Side-chain substitutions in a minibinder against a DUF3710 domain-containing protein

The target is a DUF3710 domain-containing protein from Streptomycetaceae.

Target sequence: MEVRLEVADNQAVAATFVQDGSQIQLQAFASTVANLWDDVRREIKEGLLRWASREAVEEIGSLGPELIVPRAGDGEALSFVGSDGPGWFLRGVFSGLAVTPGPARDKFENVFRSTIVVRGDRVLPERAPLVLRLPLDAQIRRR

Starting minibinder: KIDFSDEDDFKKFFVQALANGTGSLYSKDYKFVRLRVKGDKAELSFYSKDDTDGKPSEIKEFDNPKELLKFLVENKIRAL

Computed backbone of the complex, before any changes:
Amino acid sequence: MEVRLEVADNQAVAATFVQDGSQIQLQAFASTVANLWDDVRREIKEGLLRWASREAVEEIGSLGPELIVPRAGDGEALSFVGSDGPGWFLRGVFSGLAVTPGPARDKFENVFRSTIVVRGDRVLPERAPLVLRLPLDAQIRRR
Amino acid sequence: KIDFSDEDDFKKFFVQALANGTGSLYSKDYKFVRLRVKGDKAELSFYSKDDTDGKPSEIKEFDNPKELLKFLVENKIRAL
Repeated sequence: MEVRLEVADNQAVAATFVQDGSQIQLQAFASTVANLWDDVRREIKEGLLRWASREAVEEIGSLGPELIVPRAGDGEALSFVGSDGPGWFLRGVFSGLAVTPGPARDKFENVFRSTIVVRGDRVLPERAPLVLRLPLDAQIRRR
Repeated sequence: KIDFSDEDDFKKFFVQALANGTGSLYSKDYKFVRLRVKGDKAELSFYSKDDTDGKPSEIKEFDNPKELLKFLVENKIRAL
């Protein structure tokens, strides 16, 4: 499994794990509320409809509440997941075969569960980007 | 390079921007332009080619997809 990093100040602030045409993109954010994923999920759903005319469906998946964006014409299917923790929020975006249940999805769900959000004790603005620490067995490719 | 004259290209870019949390755009007059969605609004942040402290030199907000698309086309702001 290949990983692509977005780096700021020598720290990973976003990661995309890629295998066999499927991916998950991970980003983490500071949170001042206990349930930021609920707000973010609603905003994404509304934004897809308003700005891109794409409808999305909310379901409960193995990672909790999930927002599924069905394929539409040339627009690929996507799935959004999120996890709230103490002072942080982790978001995952699946594409390719990983959008639906199956072996590809299971691999990327394990990546999501294994990702560490580096929050610390600093006071941060709502949704400020946070550093990620990735699973130790992932291959890292820097550019 | 995508110049957004086709509305479907704009919509695909916007979906990618939502999926990535931000979208990167090209403008002749700037180092880069960044798109973010904040609730029911879309925000363009313009970053100067000159030395900056990492802050945008200009921010514009839009609450209407047609106005945002018109602005991008008229100002030749394109996807990379």

The structures and outcomes here were computed rather than measured, with each substitution's effect inferred from how favorably the predicted complex was rated.

Round 1. F14K made the design far less likely to bind, by the model. In the parent, the starting design, F14 sat in the binder's first helix and rested against target W51. The lysine instead hydrogen-bonded to the W51 backbone and touched target A52, and the binder shifted. Some contacts formed, including binder L18 with W51, but binder K11 left A52, V15 left target L48, and K12 lost its salt bridge to target D74. A charged side chain was probably a poor replacement for a nonpolar surface against the tryptophan ring. The parent was kept.

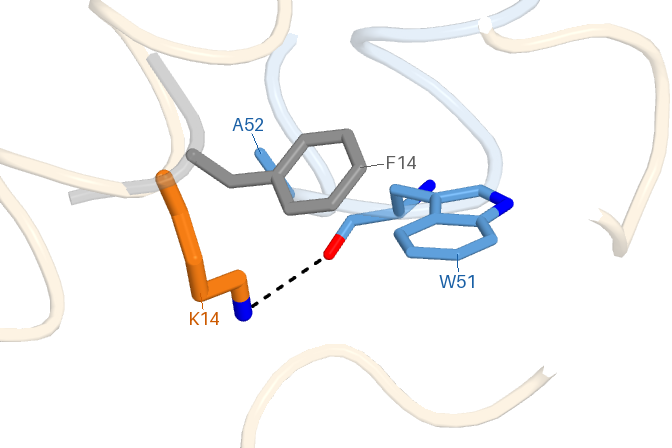
F14K beside target W51 and A52, with the old side chain in gray, the new one in orange and target residues in blue. Only one of the repeated predictions is pictured each time, with dashes for its possible hydrogen bonds; the text goes by what most predictions agree on, which may be fewer bonds.

Round 2. F14W scored far below the parent. The phenylalanine's contact with target W51 had no clear successor, because the variant could not be placed reliably on the target. Tryptophan preserves aromatic character but is bulkier, so the space beside W51 may have been too small for it. F14 stayed.

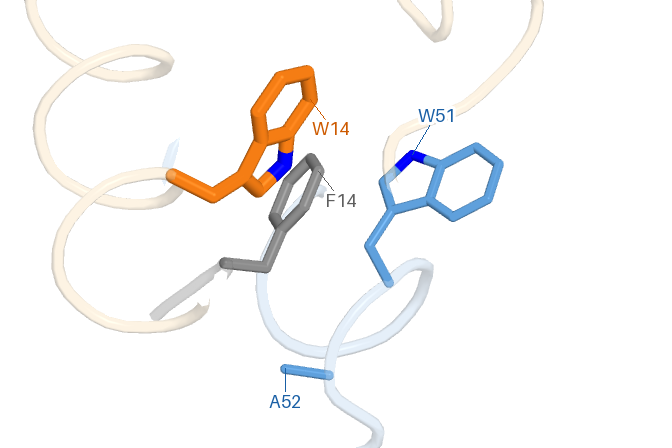
F14W with target W51 and A52.

Round 3. P65A was predicted to be very harmful. The proline, at the start of the binder's second helix, lay against both R50 and W51 of the target, whereas alanine reached only W51. In the binder's first helix, A19 and N20 also lost their backbone hydrogen bonds to target R91 and Q27, respectively. The proline ring may have supplied both a contact surface and a rigid backbone that helped seat the binder. The substitution was dropped.

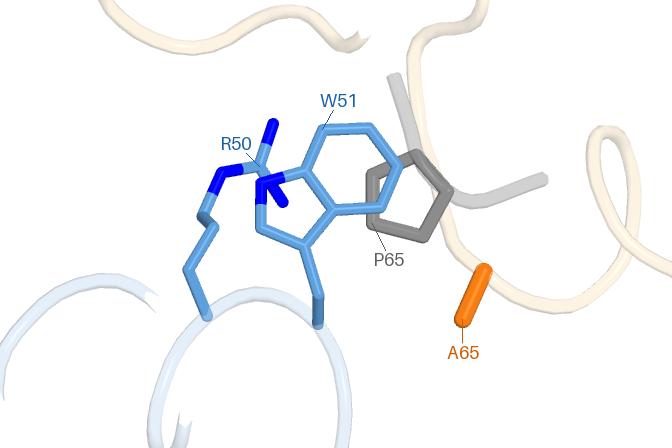
P65A with target R50 and W51.

Round 4. K38R was expected to give a stronger binder. The lysine, on the binder's second strand, had made no consistent contact with the target. Arginine formed a salt bridge with target E43 and lay against target R127, despite their shared positive charge. Its flat guanidinium group can pair with a carboxylate and also stack against another arginine, which may explain why it suited this mixed-charge patch. This variant became the parent.

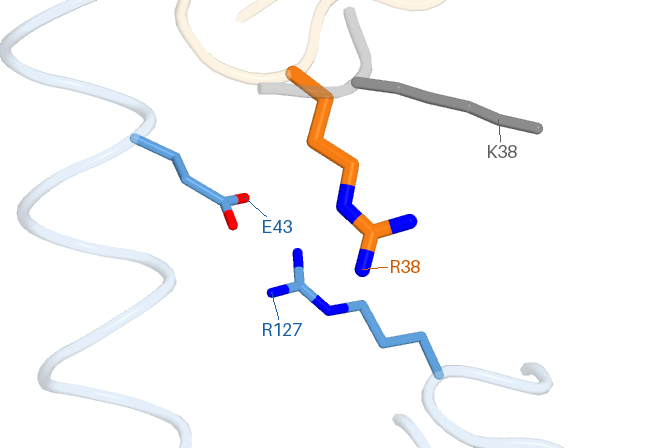
K38R with target E43 and R127.

Round 5. With L18F, the design scored far below the parent. Leucine in the binder's first helix had nestled against target G47 and L48 while its backbone hydrogen-bonded to target R91. Phenylalanine kept the packing and added target I44, but the bond to R91 disappeared. So did the packing of binder R38 on target R127 and of P65 on target R50, along with a hydrogen bond from the binder's G39 backbone to target W51. The rigid ring probably fitted the target helix only at the expense of the surrounding contacts. L18 was retained.

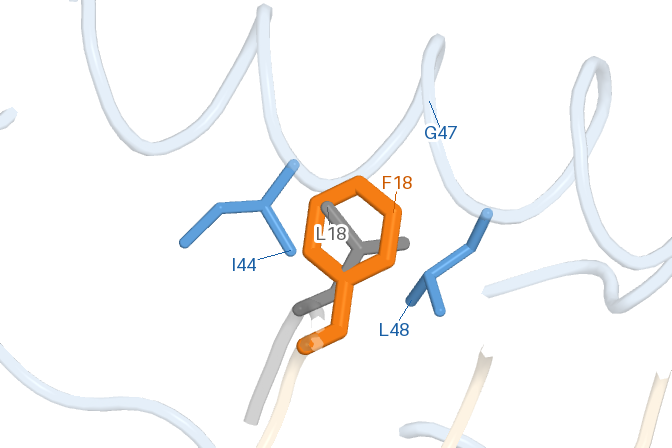
L18F with target I44, G47 and L48.

Round 6. K12R + V15N left the design much less likely to bind, by the model. In the parent's first helix, K12 had formed a salt bridge with target D74, and V15 had covered target L48. The variant had no dependable binding position. Arginine preserves the positive charge, whereas asparagine puts a polar amide against a leucine, so V15N looked the more disruptive on chemical grounds. Neither was tried alone, however, and both were discarded.

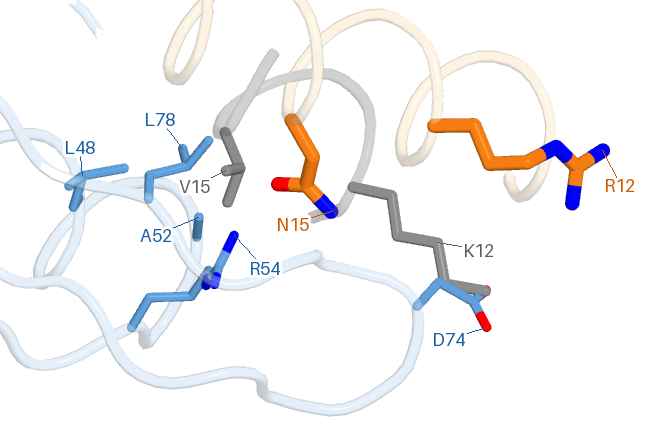
V15N + K12R with target L48, A52, R54, D74 and L78.

Round 7. A42E was expected to make a far weaker binder. The alanine, on the binder's third strand, had pressed against target W51, and with glutamate no convincing complex emerged. A methyl group can fit close to a tryptophan ring, while a longer, charged side chain needs both room and water. Size, charge or both could have been responsible. The parent was unchanged.

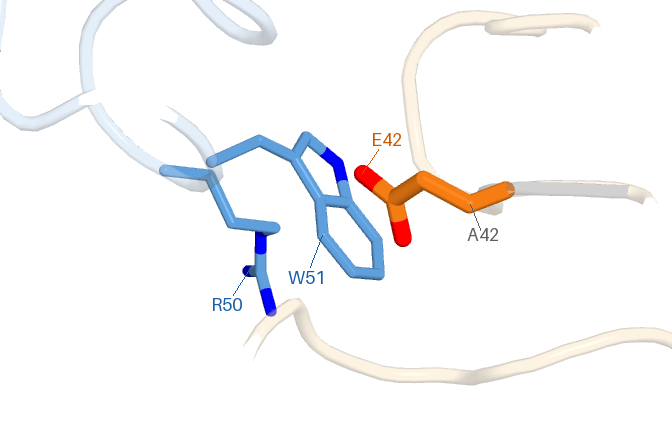
A42E, laid onto the parent's pose, with target R50 and W51.

Round 8. A19E + V37L scored far below the parent. A19, in the binder's first helix, had hydrogen-bonded through its backbone to target R91, and V37, on the second strand, had touched target W51. The variant's placement was too uncertain to assign new contacts. Glutamate may have brought charge too close to the nonpolar patch around target F80, or leucine may have crowded W51, but the round could not separate these possibilities. Neither was carried forward.

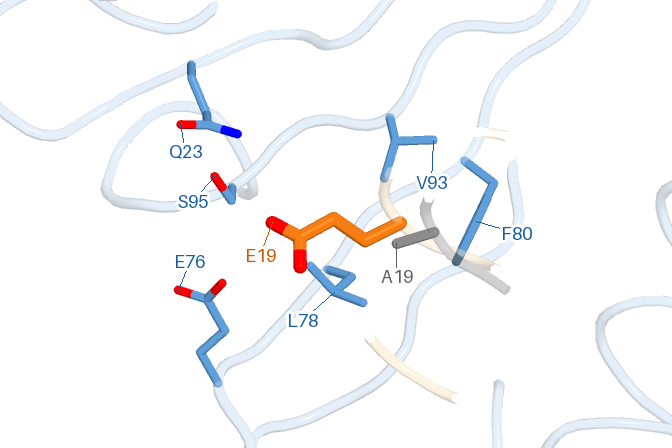
A19E with target Q23, E76, L78, F80, V93 and S95.

Round 9. P65V was predicted to be strongly harmful. Like alanine in round 3, valine kept the contact with target W51 but lost the one with R50. The binder also moved, breaking the salt bridge between its K12 and target D74 and the hydrogen bond between its N20 backbone and target Q27. Since both a smaller and a similarly sized nonpolar residue fared badly, proline's ring shape or backbone constraint probably mattered more than its bulk. P65 remained.

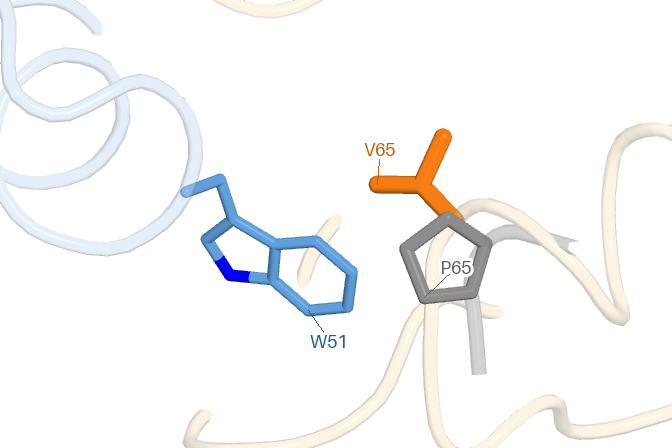
P65V with target W51, with the old binder laid onto the new pose.

Round 10. G21N made the design more likely to bind, by the model. The glycine, in the loop after the binder's first helix, had only grazed target Q27 and R91. Asparagine reached target F29 and settled against it, while binder K11 gained a contact with target S53. Asparagine tolerates many of the backbone angles that glycine adopts in turns, so it may have added contact surface without straining the loop. The new parent carried K38R + G21N.

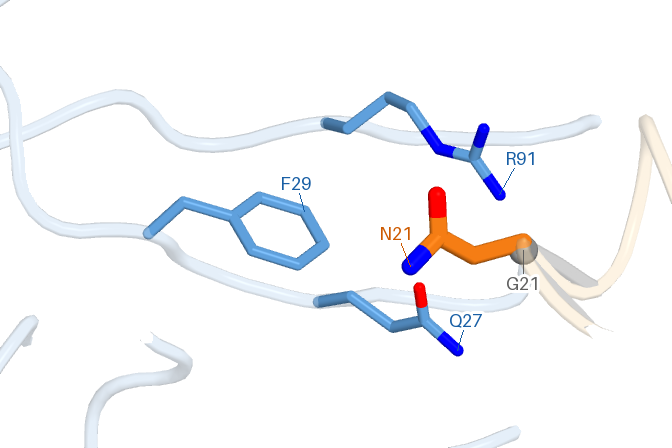
G21N with target Q27, F29 and R91.

Round 11. N20H + D63T was predicted to be harmless, scoring about level with the parent. At the end of the binder's first helix, histidine traded the asparagine's hydrogen bond with target Q25 for a packing contact and kept the backbone bond to target Q27. At binder loop position 63, threonine preserved the aspartate's backbone hydrogen bond to target R50. Bonds made through the backbone can survive a change of side chain, which may explain the tolerance, although opposing effects could also have cancelled. The pair was not adopted.

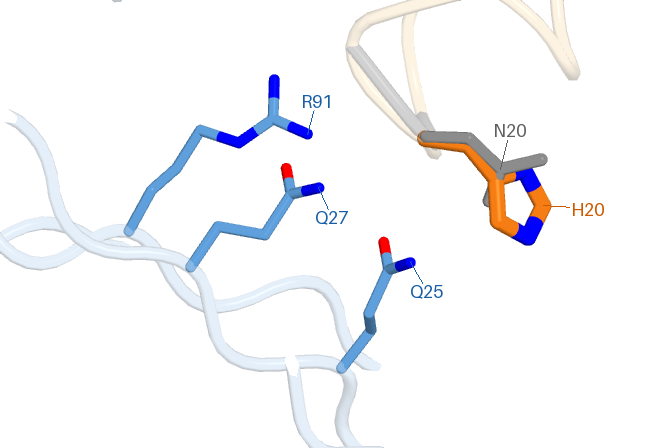
N20H with target Q25, Q27 and R91.

Round 12. F14M + D63T scored above the parent. Methionine lay against target W51 as phenylalanine had, threonine again kept the backbone bond to target R50, and binder K11 lost its packing against target S53. These contacts did not explain the gain. A flexible, nonpolar methionine might fit W51 more comfortably than a ring, which would be consistent with the poor results for charged lysine and bulky tryptophan. But D63T was never tested alone, so neither substitution could be given the credit. Both joined the parent.

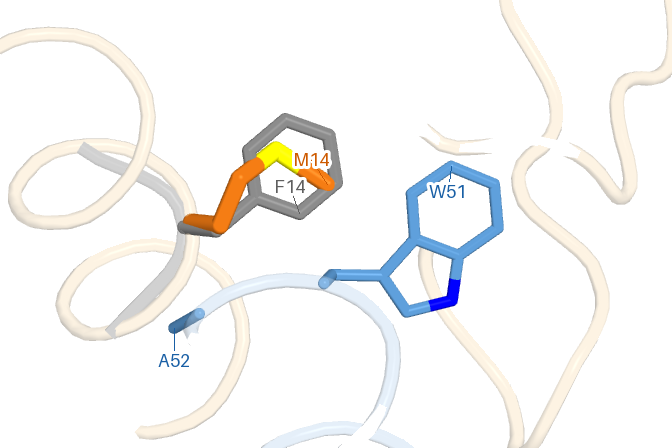
F14M with target W51 and A52.

Round 13. L18W was expected to give a weaker binder. Tryptophan kept the leucine's contacts with target G47, L48 and R91 and spread onto E43, I44 and W51, while binder V15 picked up target R54. In exchange, binder N21 left target F29, V37 left W51, and G39 lost its backbone-to-backbone hydrogen bond with E43. As with phenylalanine, the ring seemed to gain local contact by displacing other parts of the binder. The penalty was milder than in round 5, though against a different parent. Leucine stayed.

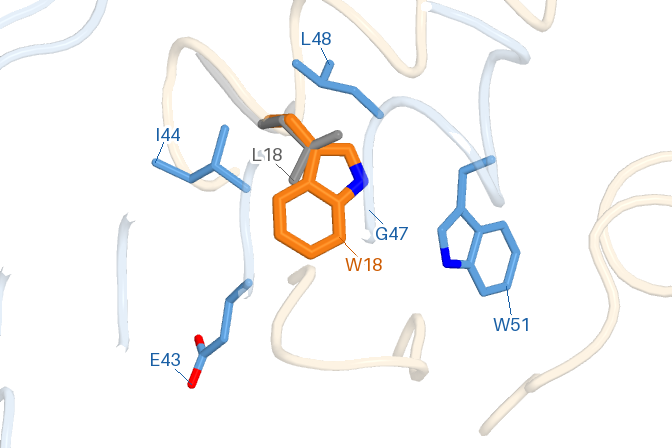
L18W with target E43, I44, G47, L48 and W51.

Round 14. E74D, in the binder's second helix, was predicted to be neutral. Neither the glutamate nor the aspartate made a lasting contact with the target. Shortening a side chain away from the interface while keeping its charge would be expected to matter little. The parent was kept.

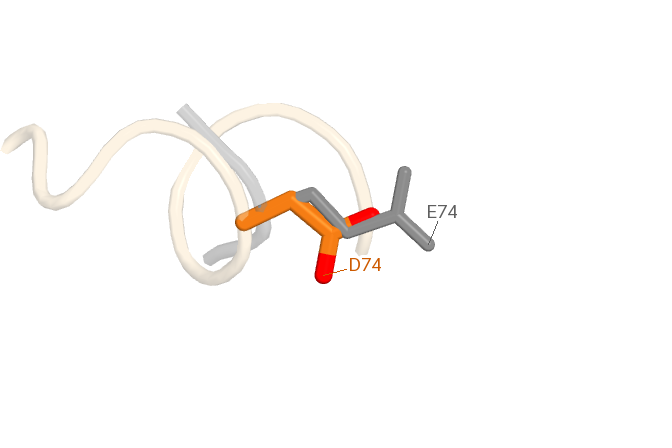
E74D in the binder, with no target residue close enough to be drawn.

Round 15. D40Y left the design about as likely to bind as the parent, by the model. The aspartate, in the loop after the binder's second strand, had leaned on target R50. Tyrosine did the same and also reached target E46. The extra contact brought no evident benefit, perhaps because these charged target side chains offered little nonpolar surface to bury. It was not carried forward.

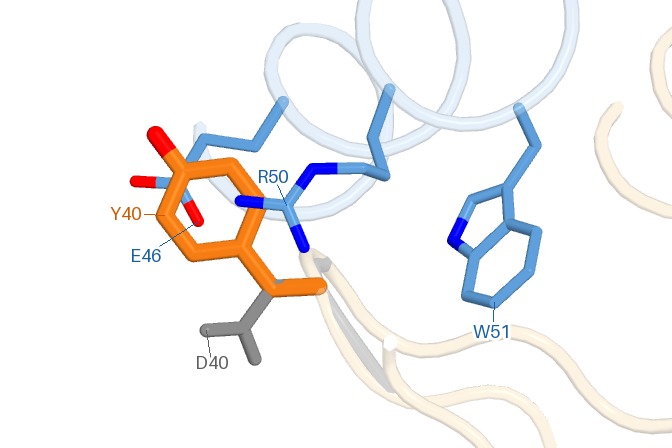
D40Y with target E46, R50 and W51.

Round 16. K11Q + D40I scored about the same as the parent. In the binder's first helix, glutamine kept the lysine's packing on target A52 but lost its hydrogen bond to target S53. Isoleucine at position 40 touched target R50 just as aspartate had. Unless the effects offset each other, neither that hydrogen bond nor the charges at these positions contributed much. The parent stayed as it was.

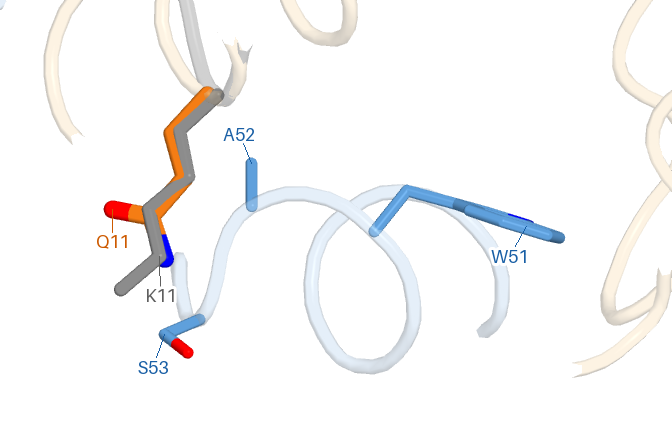
K11Q with target W51, A52 and S53.

The best design was the round 12 variant, carrying F14M + G21N + K38R + D63T. It scored far above the starting design, and its interface was predicted with confidence.

Final minibinder: KIDFSDEDDFKKFMVQALANNTGSLYSKDYKFVRLRVRGDKAELSFYSKDDTDGKPSEIKEFTNPKELLKFLVENKIRAL

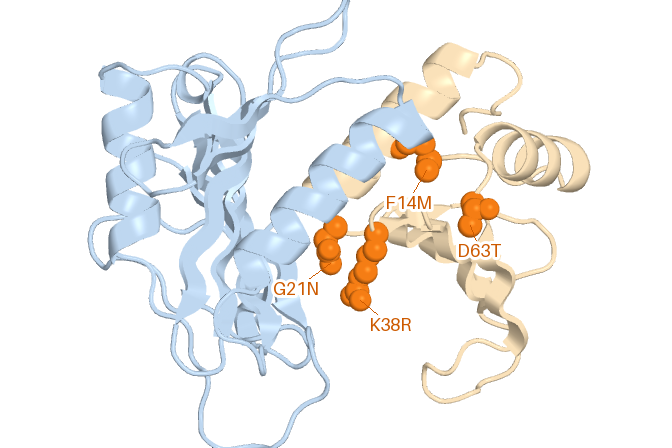
The whole final complex, with the target in pale blue, the binder in pale orange and the side chains that differ from the start as orange spheres.

The predictions favored a binder that surrounded target W51 with closely fitting nonpolar side chains, here M14, V37, A42, P65 and L68. Binder position 14 accepted phenylalanine, or methionine alongside D63T, while position 42 favored alanine over glutamate. Position 65 favored proline, the only residue tried there that also reached target R50. Against target G47 and L48, leucine at binder position 18 was preferred to either aromatic residue, with V15 also covering L48.

Around that core, the predictions favored asparagine at binder position 21 against target F29 and arginine at 38 beside target R127, although the arginine's salt bridge to E43 was not evident in the final complex. The K12 salt bridge to target D74 persisted, as did backbone hydrogen bonds from binder positions 18 and 19 to R91, 20 to Q27, 39 to E43 and W51, and 63 to R50. Binder positions 11, 20, 40, 63 and 74 appeared tolerant of the substitutions tried. What the predictions argued against was charge or excess bulk next to W51, aromatic rings at binder position 18, and replacing P65.